The binder covered a surface of a DUF695 domain-containing protein from Cerasicoccus made up mainly of β-strands and their neighbouring loops, with both nonpolar and polar side chains. The target sequence shown may be one domain of the protein.

Target: MSRPSPTKRTARFPEPVPARREGEMDGLPTVMIVNTALKGYAEADEFPYHVRIAVGYQSNDALLGLPTPKEIRTLESLEDSVLAAVRKAGTGHYIGNTSWNGVREYNFYVDEPEAVDARLEKLAEQQHRPIQYEIQEDPDWERVTFFFDYDQ

Starting design, a 77-residue minibinder: MRAVRTRSRGNGEFPEEFNKALIPQWVGGALELIDERLERGEIDREEYERLVAEAERLARESADAWEFLRRLRELLR

Folding the sequences together gives this model.
Amino acid sequence: MSRPSPTKRTARFPEPVPARREGEMDGLPTVMIVNTALKGYAEADEFPYHVRIAVGYQSNDALLGLPTPKEIRTLESLEDSVLAAVRKAGTGHYIGNTSWNGVREYNFYVDEPEAVDARLEKLAEQQHRPIQYEIQEDPDWERVTFFFDYDQ
Amino acid sequence: MRAVRTRSRGNGEFPEEFNKALIPQWVGGALELIDERLERGEIDREEYERLVAEAERLARESADAWEFLRRLRELLR
């Protein structure tokens, strides 16, 4: 009896391959986490709505604009809440996040923008830290190409 | 050191309300850093009081959060 072949669903939701990259912008360090399995993703038009979620740190290294060790632990719980809010609203892909100058940004592509908007509005109202989000149509995934320009 | 250039995000700007809300959060972090310097003996009580007053003044006077952090870096150098 032969094993089942991989399905088209597996290719649509590939196993995540996270990578960490460090860089600099305007003289300050940046840190980026990206799911590299999504580079060149063939079905981008099925998830045409870019979601950008910016959160301000409550505690950061004032000289570097990066989170303190204490803040990193706090952000883990918040990150779980952000991911849950987007995933409960619809189907999508988590591209990755960036950290720079006191702000972390999460990037997703989703199929149900109105449901995501409603969930993120609720999340933002419940948090005591600054949260801003933006949802825009981007079927070519052009807003996140920078996550994948890492071989330079 | 190799630099990784992160792409600017469209207009790249946050709404004024979000930007202004960052300053109160970051004043707290600045005060924690100054507290730690006192605890480690790197500054005395007089210098501690001066740095706290200056950090709070910068929070009130800065036009936006990025200006606040820039000036704070100069203060804490």

All structures and effects on binding were computed, and none was measured. Each variant made one change to the binder and was compared with the current lead, initially the starting design.

## Variant 1: A21->P

A21 lay in the binder's first helix. Its contacts were unknown because the starting design could not be placed reliably on the target. With proline, predicted affinity was lower. The placement remained uncertain, but proline lacks a backbone NH and may have disturbed the helix.

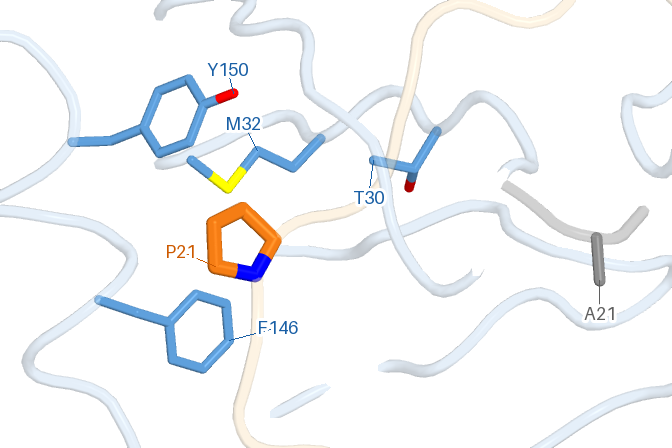
A21->P near target T30, M32, F146 and Y150, with the old binder overlaid on the new pose, the old side chain gray, the new one orange and target residues blue. In every panel, a dashed line is a polar contact in that particular model; the description keeps to bonds found in a majority of the models.

## Variant 2: F18->Y

This change added a hydroxyl to F18, another first-helix residue whose contacts were still undefined. The variant was expected to be a weaker binder. It had no dependable pose either, so no particular contact could account for the result.

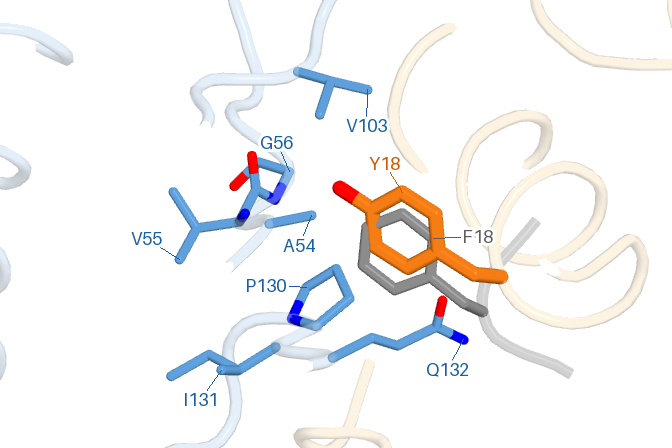
F18->Y near target A54, V55, V103 and P130.

## Variant 3: F18->I

The same ring, still without assigned partners, was replaced by a branched aliphatic side chain. This was computed to be unfavorable, and the binding mode stayed unresolved. Nonpolar character alone was apparently insufficient here.

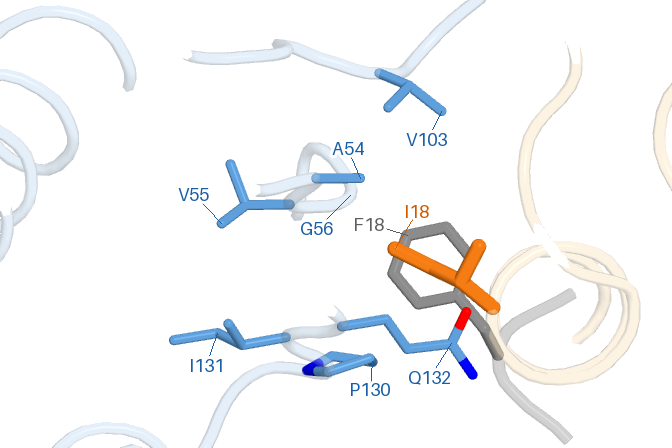
F18->I near target A54, V103, P130 and I131.

## Variant 4: W66->Q

W66, in the binder's third helix, likewise had no established contacts. Glutamine gave a predicted gain, and the variant became the current lead. The binder now took a defined position, although Q66 made no consistent contact with the target. Removing the bulky indole may have allowed neighbouring residues to settle onto the surface.

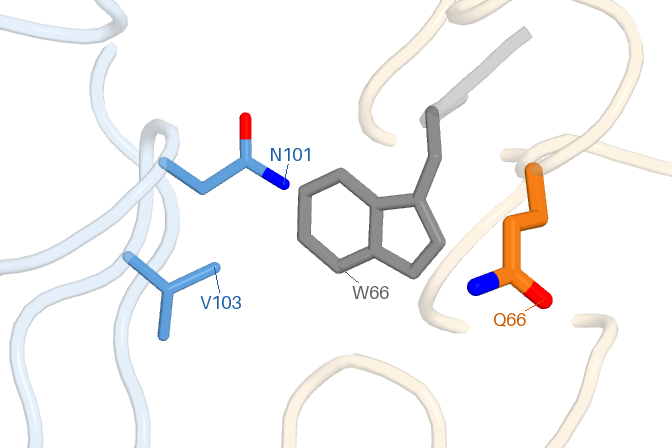
W66->Q near target N101 and V103.

## Variant 5: L22->I

In the current lead, L22 of the first helix rested against target V103 and P130. Predicted affinity was lower with its isomer, and the defined pose was lost. Isoleucine branches closer to the backbone, which may have suited both the helix and this nonpolar patch less well.

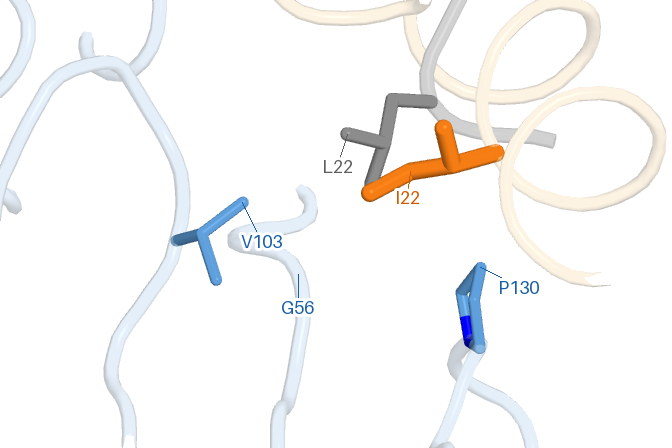
L22->I near target G56, V103 and P130.

## Variant 6: E13->A

The binder's loop residue E13 only grazed target R52. Shortening it to alanine left predicted affinity about the same, and E13 was retained. A13 had no regular partner, suggesting that the glutamate had contributed little despite the opposite charge nearby.

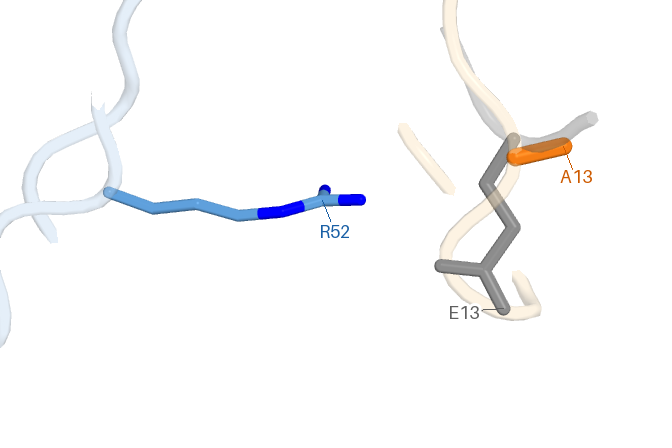
E13->A near target R52.

## Variant 7: R5->W

R5, in a loop near the binder's N-terminus, formed salt bridges with target D117 and E121 and lay against Y133. Tryptophan was computed to be neutral and was not carried forward. In a shifted pose, W5 packed against target P113, D117 and I135, while binder Q25 reached P130. Either the new packing offset the lost charge pairs or this position mattered little.

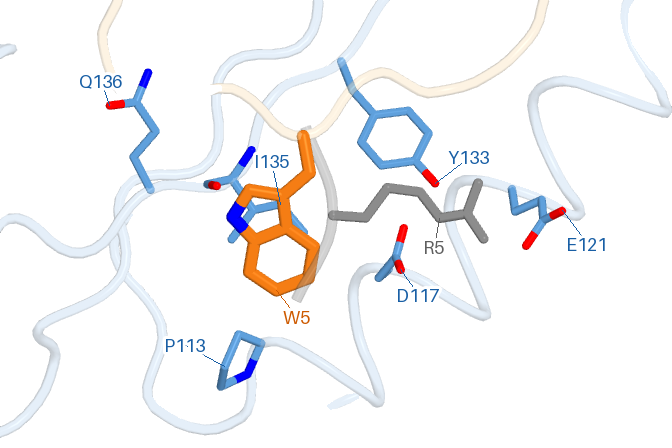
R5->W near target P113, D117, E121, Y133 and I135.

## Variant 8: F18->W

In the current lead, F18 sat against target A54, V103, P130, I131 and Q132. Enlarging the ring produced a large predicted loss, and the binder could no longer be placed with confidence. Tyrosine and isoleucine had also fared worse in the starting design, so this largely nonpolar site probably favored the particular size and shape of phenylalanine.

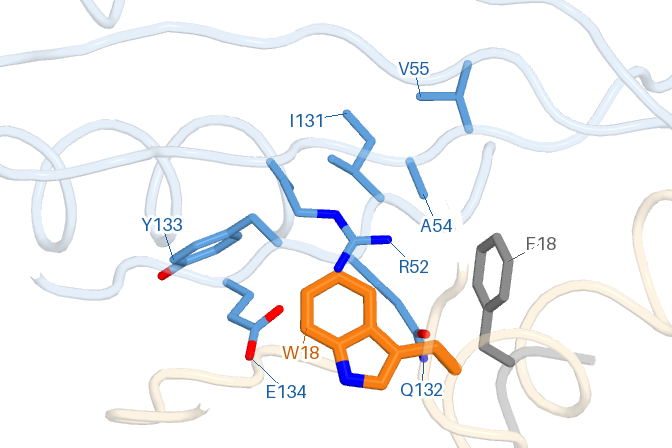
F18->W near target A54, V55, I131 and Q132.

## Variant 9: L76->F

L76, near the end of the third helix, touched target L63. The phenylalanine variant was expected to be a weaker binder. It had no reliable pose, and the larger, rigid ring may have fitted poorly against the target loop or within the binder itself.

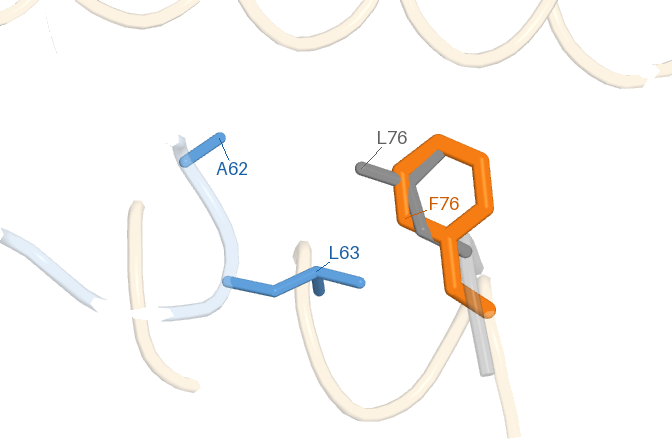
L76->F near target A62 and L63.

## Variant 10: R73->Q

From the third helix, R73 lay against target L28 and L63 and hydrogen-bonded to N101 and the backbone of A62 and L63. Predicted affinity was far lower with glutamine, and the pose became uncertain. The shorter, neutral side chain probably could not match arginine's reach or its ability to donate hydrogen bonds to separate loops at once.

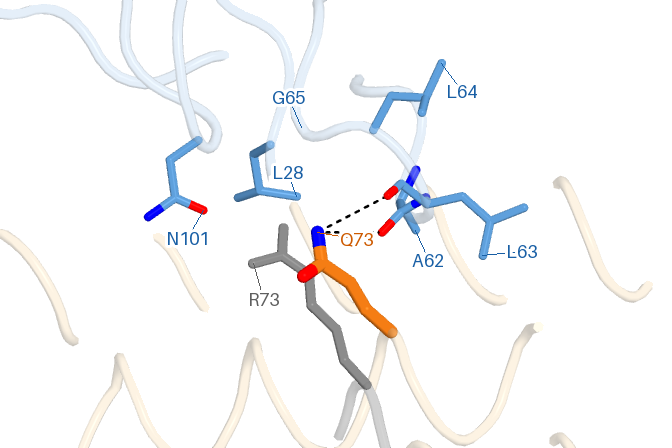
R73->Q near target L28, A62, L63 and N101.

## Variant 11: F14->Y

F14, in the loop preceding the first helix, packed against R52, A54 and V103 on the target's strands. Adding a hydroxyl gave a large predicted gain, and this variant, which also carried W66->Q, became the current lead.

Y14 kept the ring contacts and formed a hydrogen bond to target E105. The pose shifted, bringing binder F18 against V55 and binder W26 against N60. Tyrosine probably suited this site because it could cover the nonpolar residues while donating a hydrogen bond to the adjacent carboxylate.

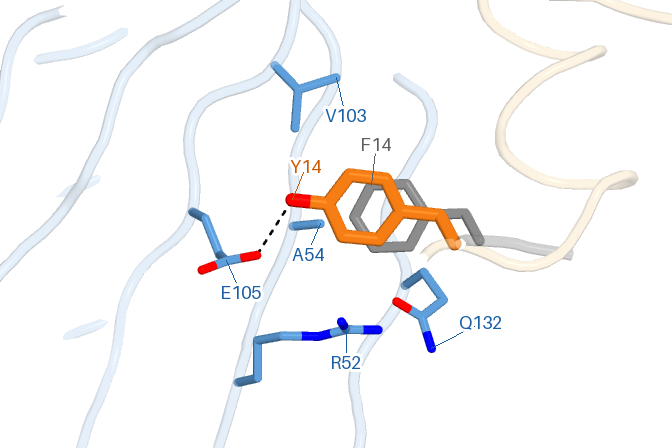
F14->Y near target R52, A54, V103 and E105.

## Variant 12: P24->L

P24 lay within the first helix and had no persistent contact with the target. Leucine was computed to be favorable and joined W66->Q and F14->Y in the current lead.

L24 made no lasting contact either, but the pose moved. Binder Y14 now packed against target E105, W26 hydrogen-bonded to the backbone of Y57, and Q66 to the backbone of W100. Binder F18 lost contact with V103, and W26 with N60 and G65. The effect was presumably indirect, with removal of the proline allowing a more regular helix that presented its side chains differently.

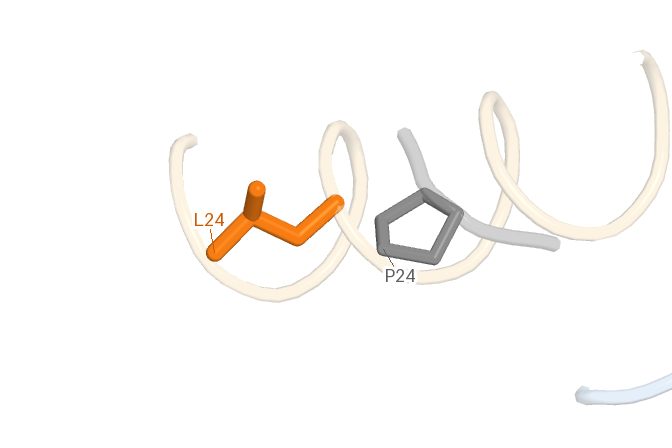
P24->L, with no target residue close enough to be drawn.

## Variant 13: L69->P

L69, in the third helix, rested on target N101. With proline, the design was expected to be a much weaker binder. P69 made only marginal contact with N101, and the pose changed. Binder L22 gained contact with V103, but Y14 no longer packed on E105, and Q66 lost its hydrogen bonds to the backbone of W100 and N101. Loss of leucine's packing was probably compounded by distortion of the helix.

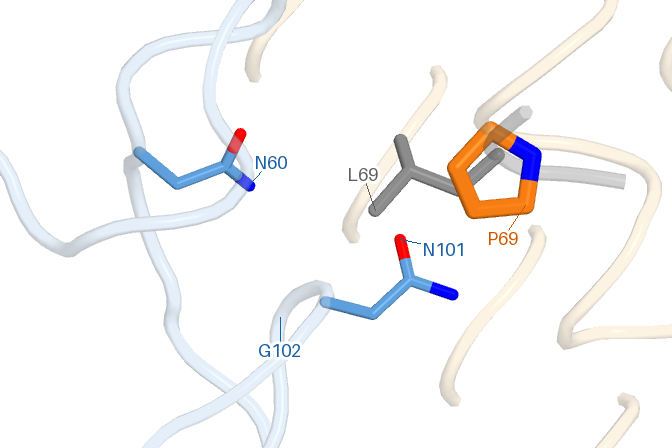
L69->P near target N60, N101 and G102.

## Variant 14: W26->F

W26 of the first helix hydrogen-bonded to the backbone of target Y57 and lay against G102. The smaller ring was computed to be strongly unfavorable. F26 touched G102 and A62 but made no hydrogen bond. Phenylalanine lacks the indole NH, so the site probably needed a donor as well as a broad aromatic face.

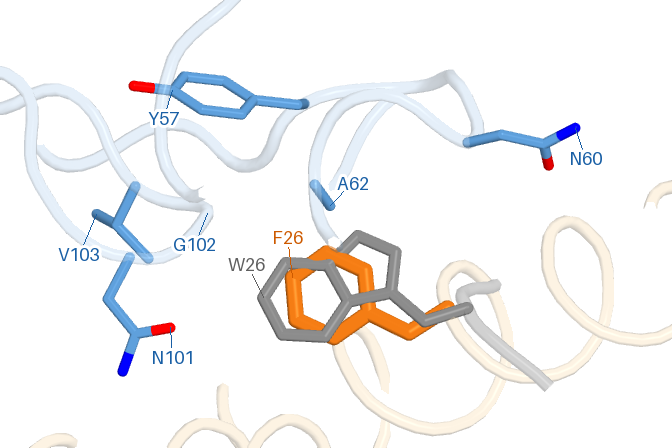
W26->F near target Y57, A62 and G102.

## Variant 15: L69->Q

Here L69, which packed on target N101, was replaced by a polar residue that helices tolerate well. Predicted affinity was far lower. Q69 hydrogen-bonded to the backbone of target A62 but no longer packed on N101. Together with the proline result, this suggested that leucine's nonpolar bulk mattered and that a new hydrogen bond could not replace it.

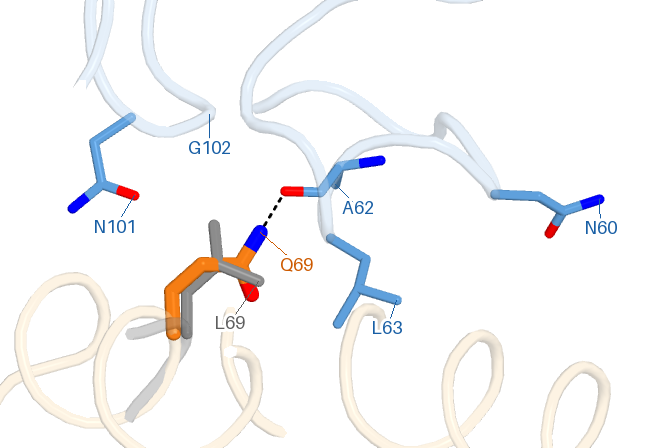
L69->Q near target N60, A62, L63 and N101.

## Variant 16: R7->L

R7, in the binder's first strand, had no stable partner on the target. Leucine brought no clear predicted gain or loss, and R7 was kept. Although the pose shifted, L7 also stayed free of the target, consistent with a position outside the interface.

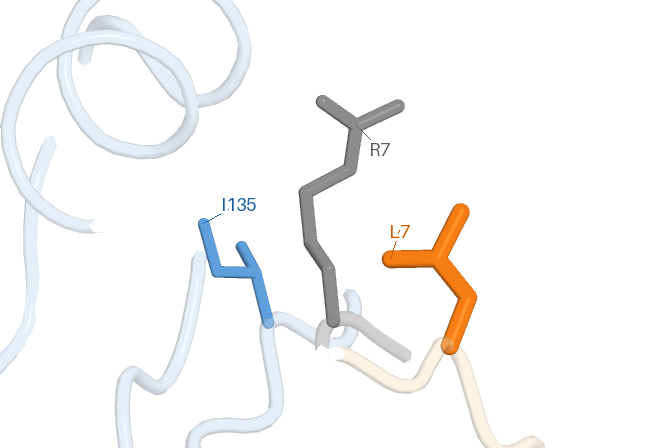
R7->L near target I135, with the old binder overlaid on the new pose.

## Variant 17: R5->L

In the current lead, R5 lay against target E121 and formed a salt bridge with it. Predicted affinity was essentially unchanged with leucine, which was not adopted. L5 only brushed target E134 and Q136. Since tryptophan had also been tolerated, the salt bridge appeared dispensable.

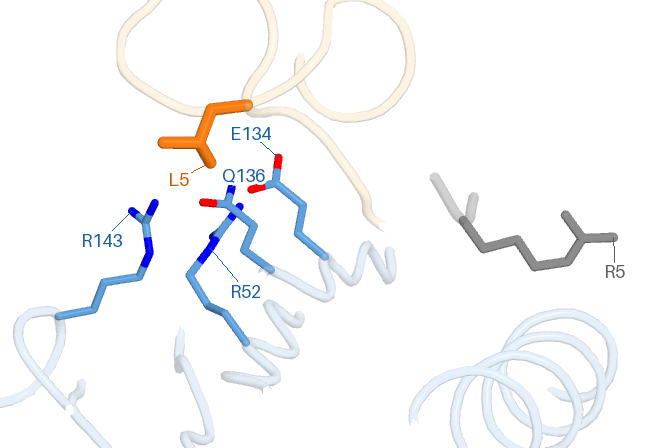
R5->L near target R52, E134, Q136 and R143, with the old binder overlaid on the new pose.

## Variant 18: N11->D

The binder's loop residue N11 did not consistently touch the target. Introducing a negative charge was computed to make little difference, and the current lead stood. D11 found no partner either, which probably explained the tolerance.

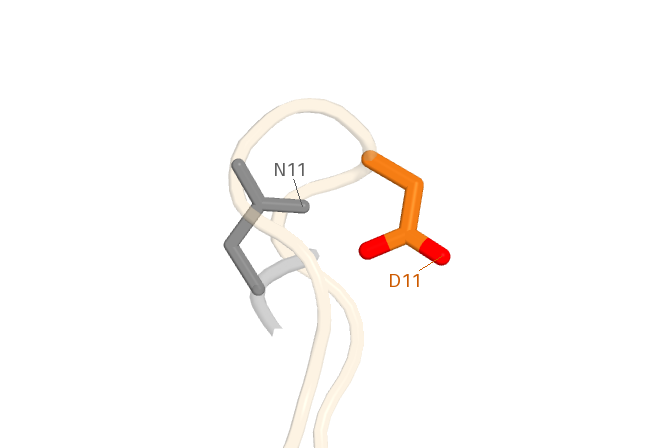
N11->D, with the old binder overlaid on the new pose and no target residue close enough to be drawn.

## Final design and interface preferences

The best design combined F14->Y + P24->L + W66->Q. It had a confidently modelled interface and was expected to be a much stronger binder than the starting design.

Final sequence: MRAVRTRSRGNGEYPEEFNKALILQWVGGALELIDERLERGEIDREEYERLVAEAERLARESADAQEFLRRLRELLR

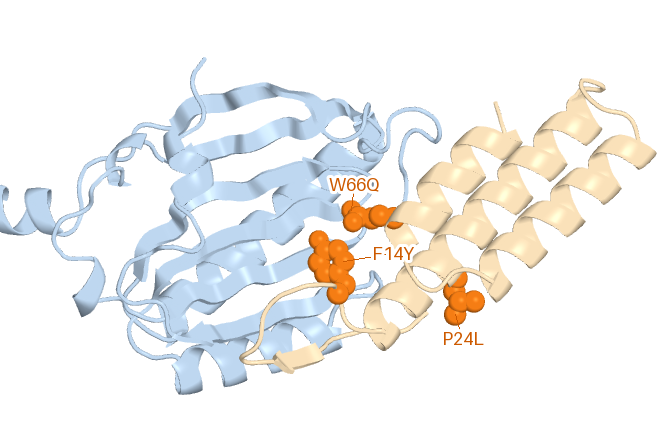
The final complex, with the target pale blue, the binder pale orange and the side chains that differ from the start shown as orange spheres.

On the target's strands, the predictions favored tyrosine at binder position 14, covering R52, A54 and V103 while hydrogen-bonding to E105. They favored phenylalanine at 18, against target A54, V55 and P130 to Q132, and leucine at 22, against P130. Binder P15, A21 and Q25 also touched this region, although P15 and Q25 were never varied.

At the target's loops, the predictions favored side chains that could hydrogen-bond to the backbone: tryptophan at 26 for Y57, glutamine at 66 for W100 and N101, and arginine at 73 for A62 and L63. Leucine was preferred at 69, against target N101, and at 76, although L76 had no steady target contact in the final model.

The predictions disfavored proline at helical positions 21, 24 and 69, larger side chains at 18, 66 and 76, isoleucine at 18 or 22, glutamine at 69 or 73, and loss of the indole at 26. Binder positions 5, 7, 11 and 13 tolerated the changes tried, and salt bridges from position 5 offered no clear predicted advantage.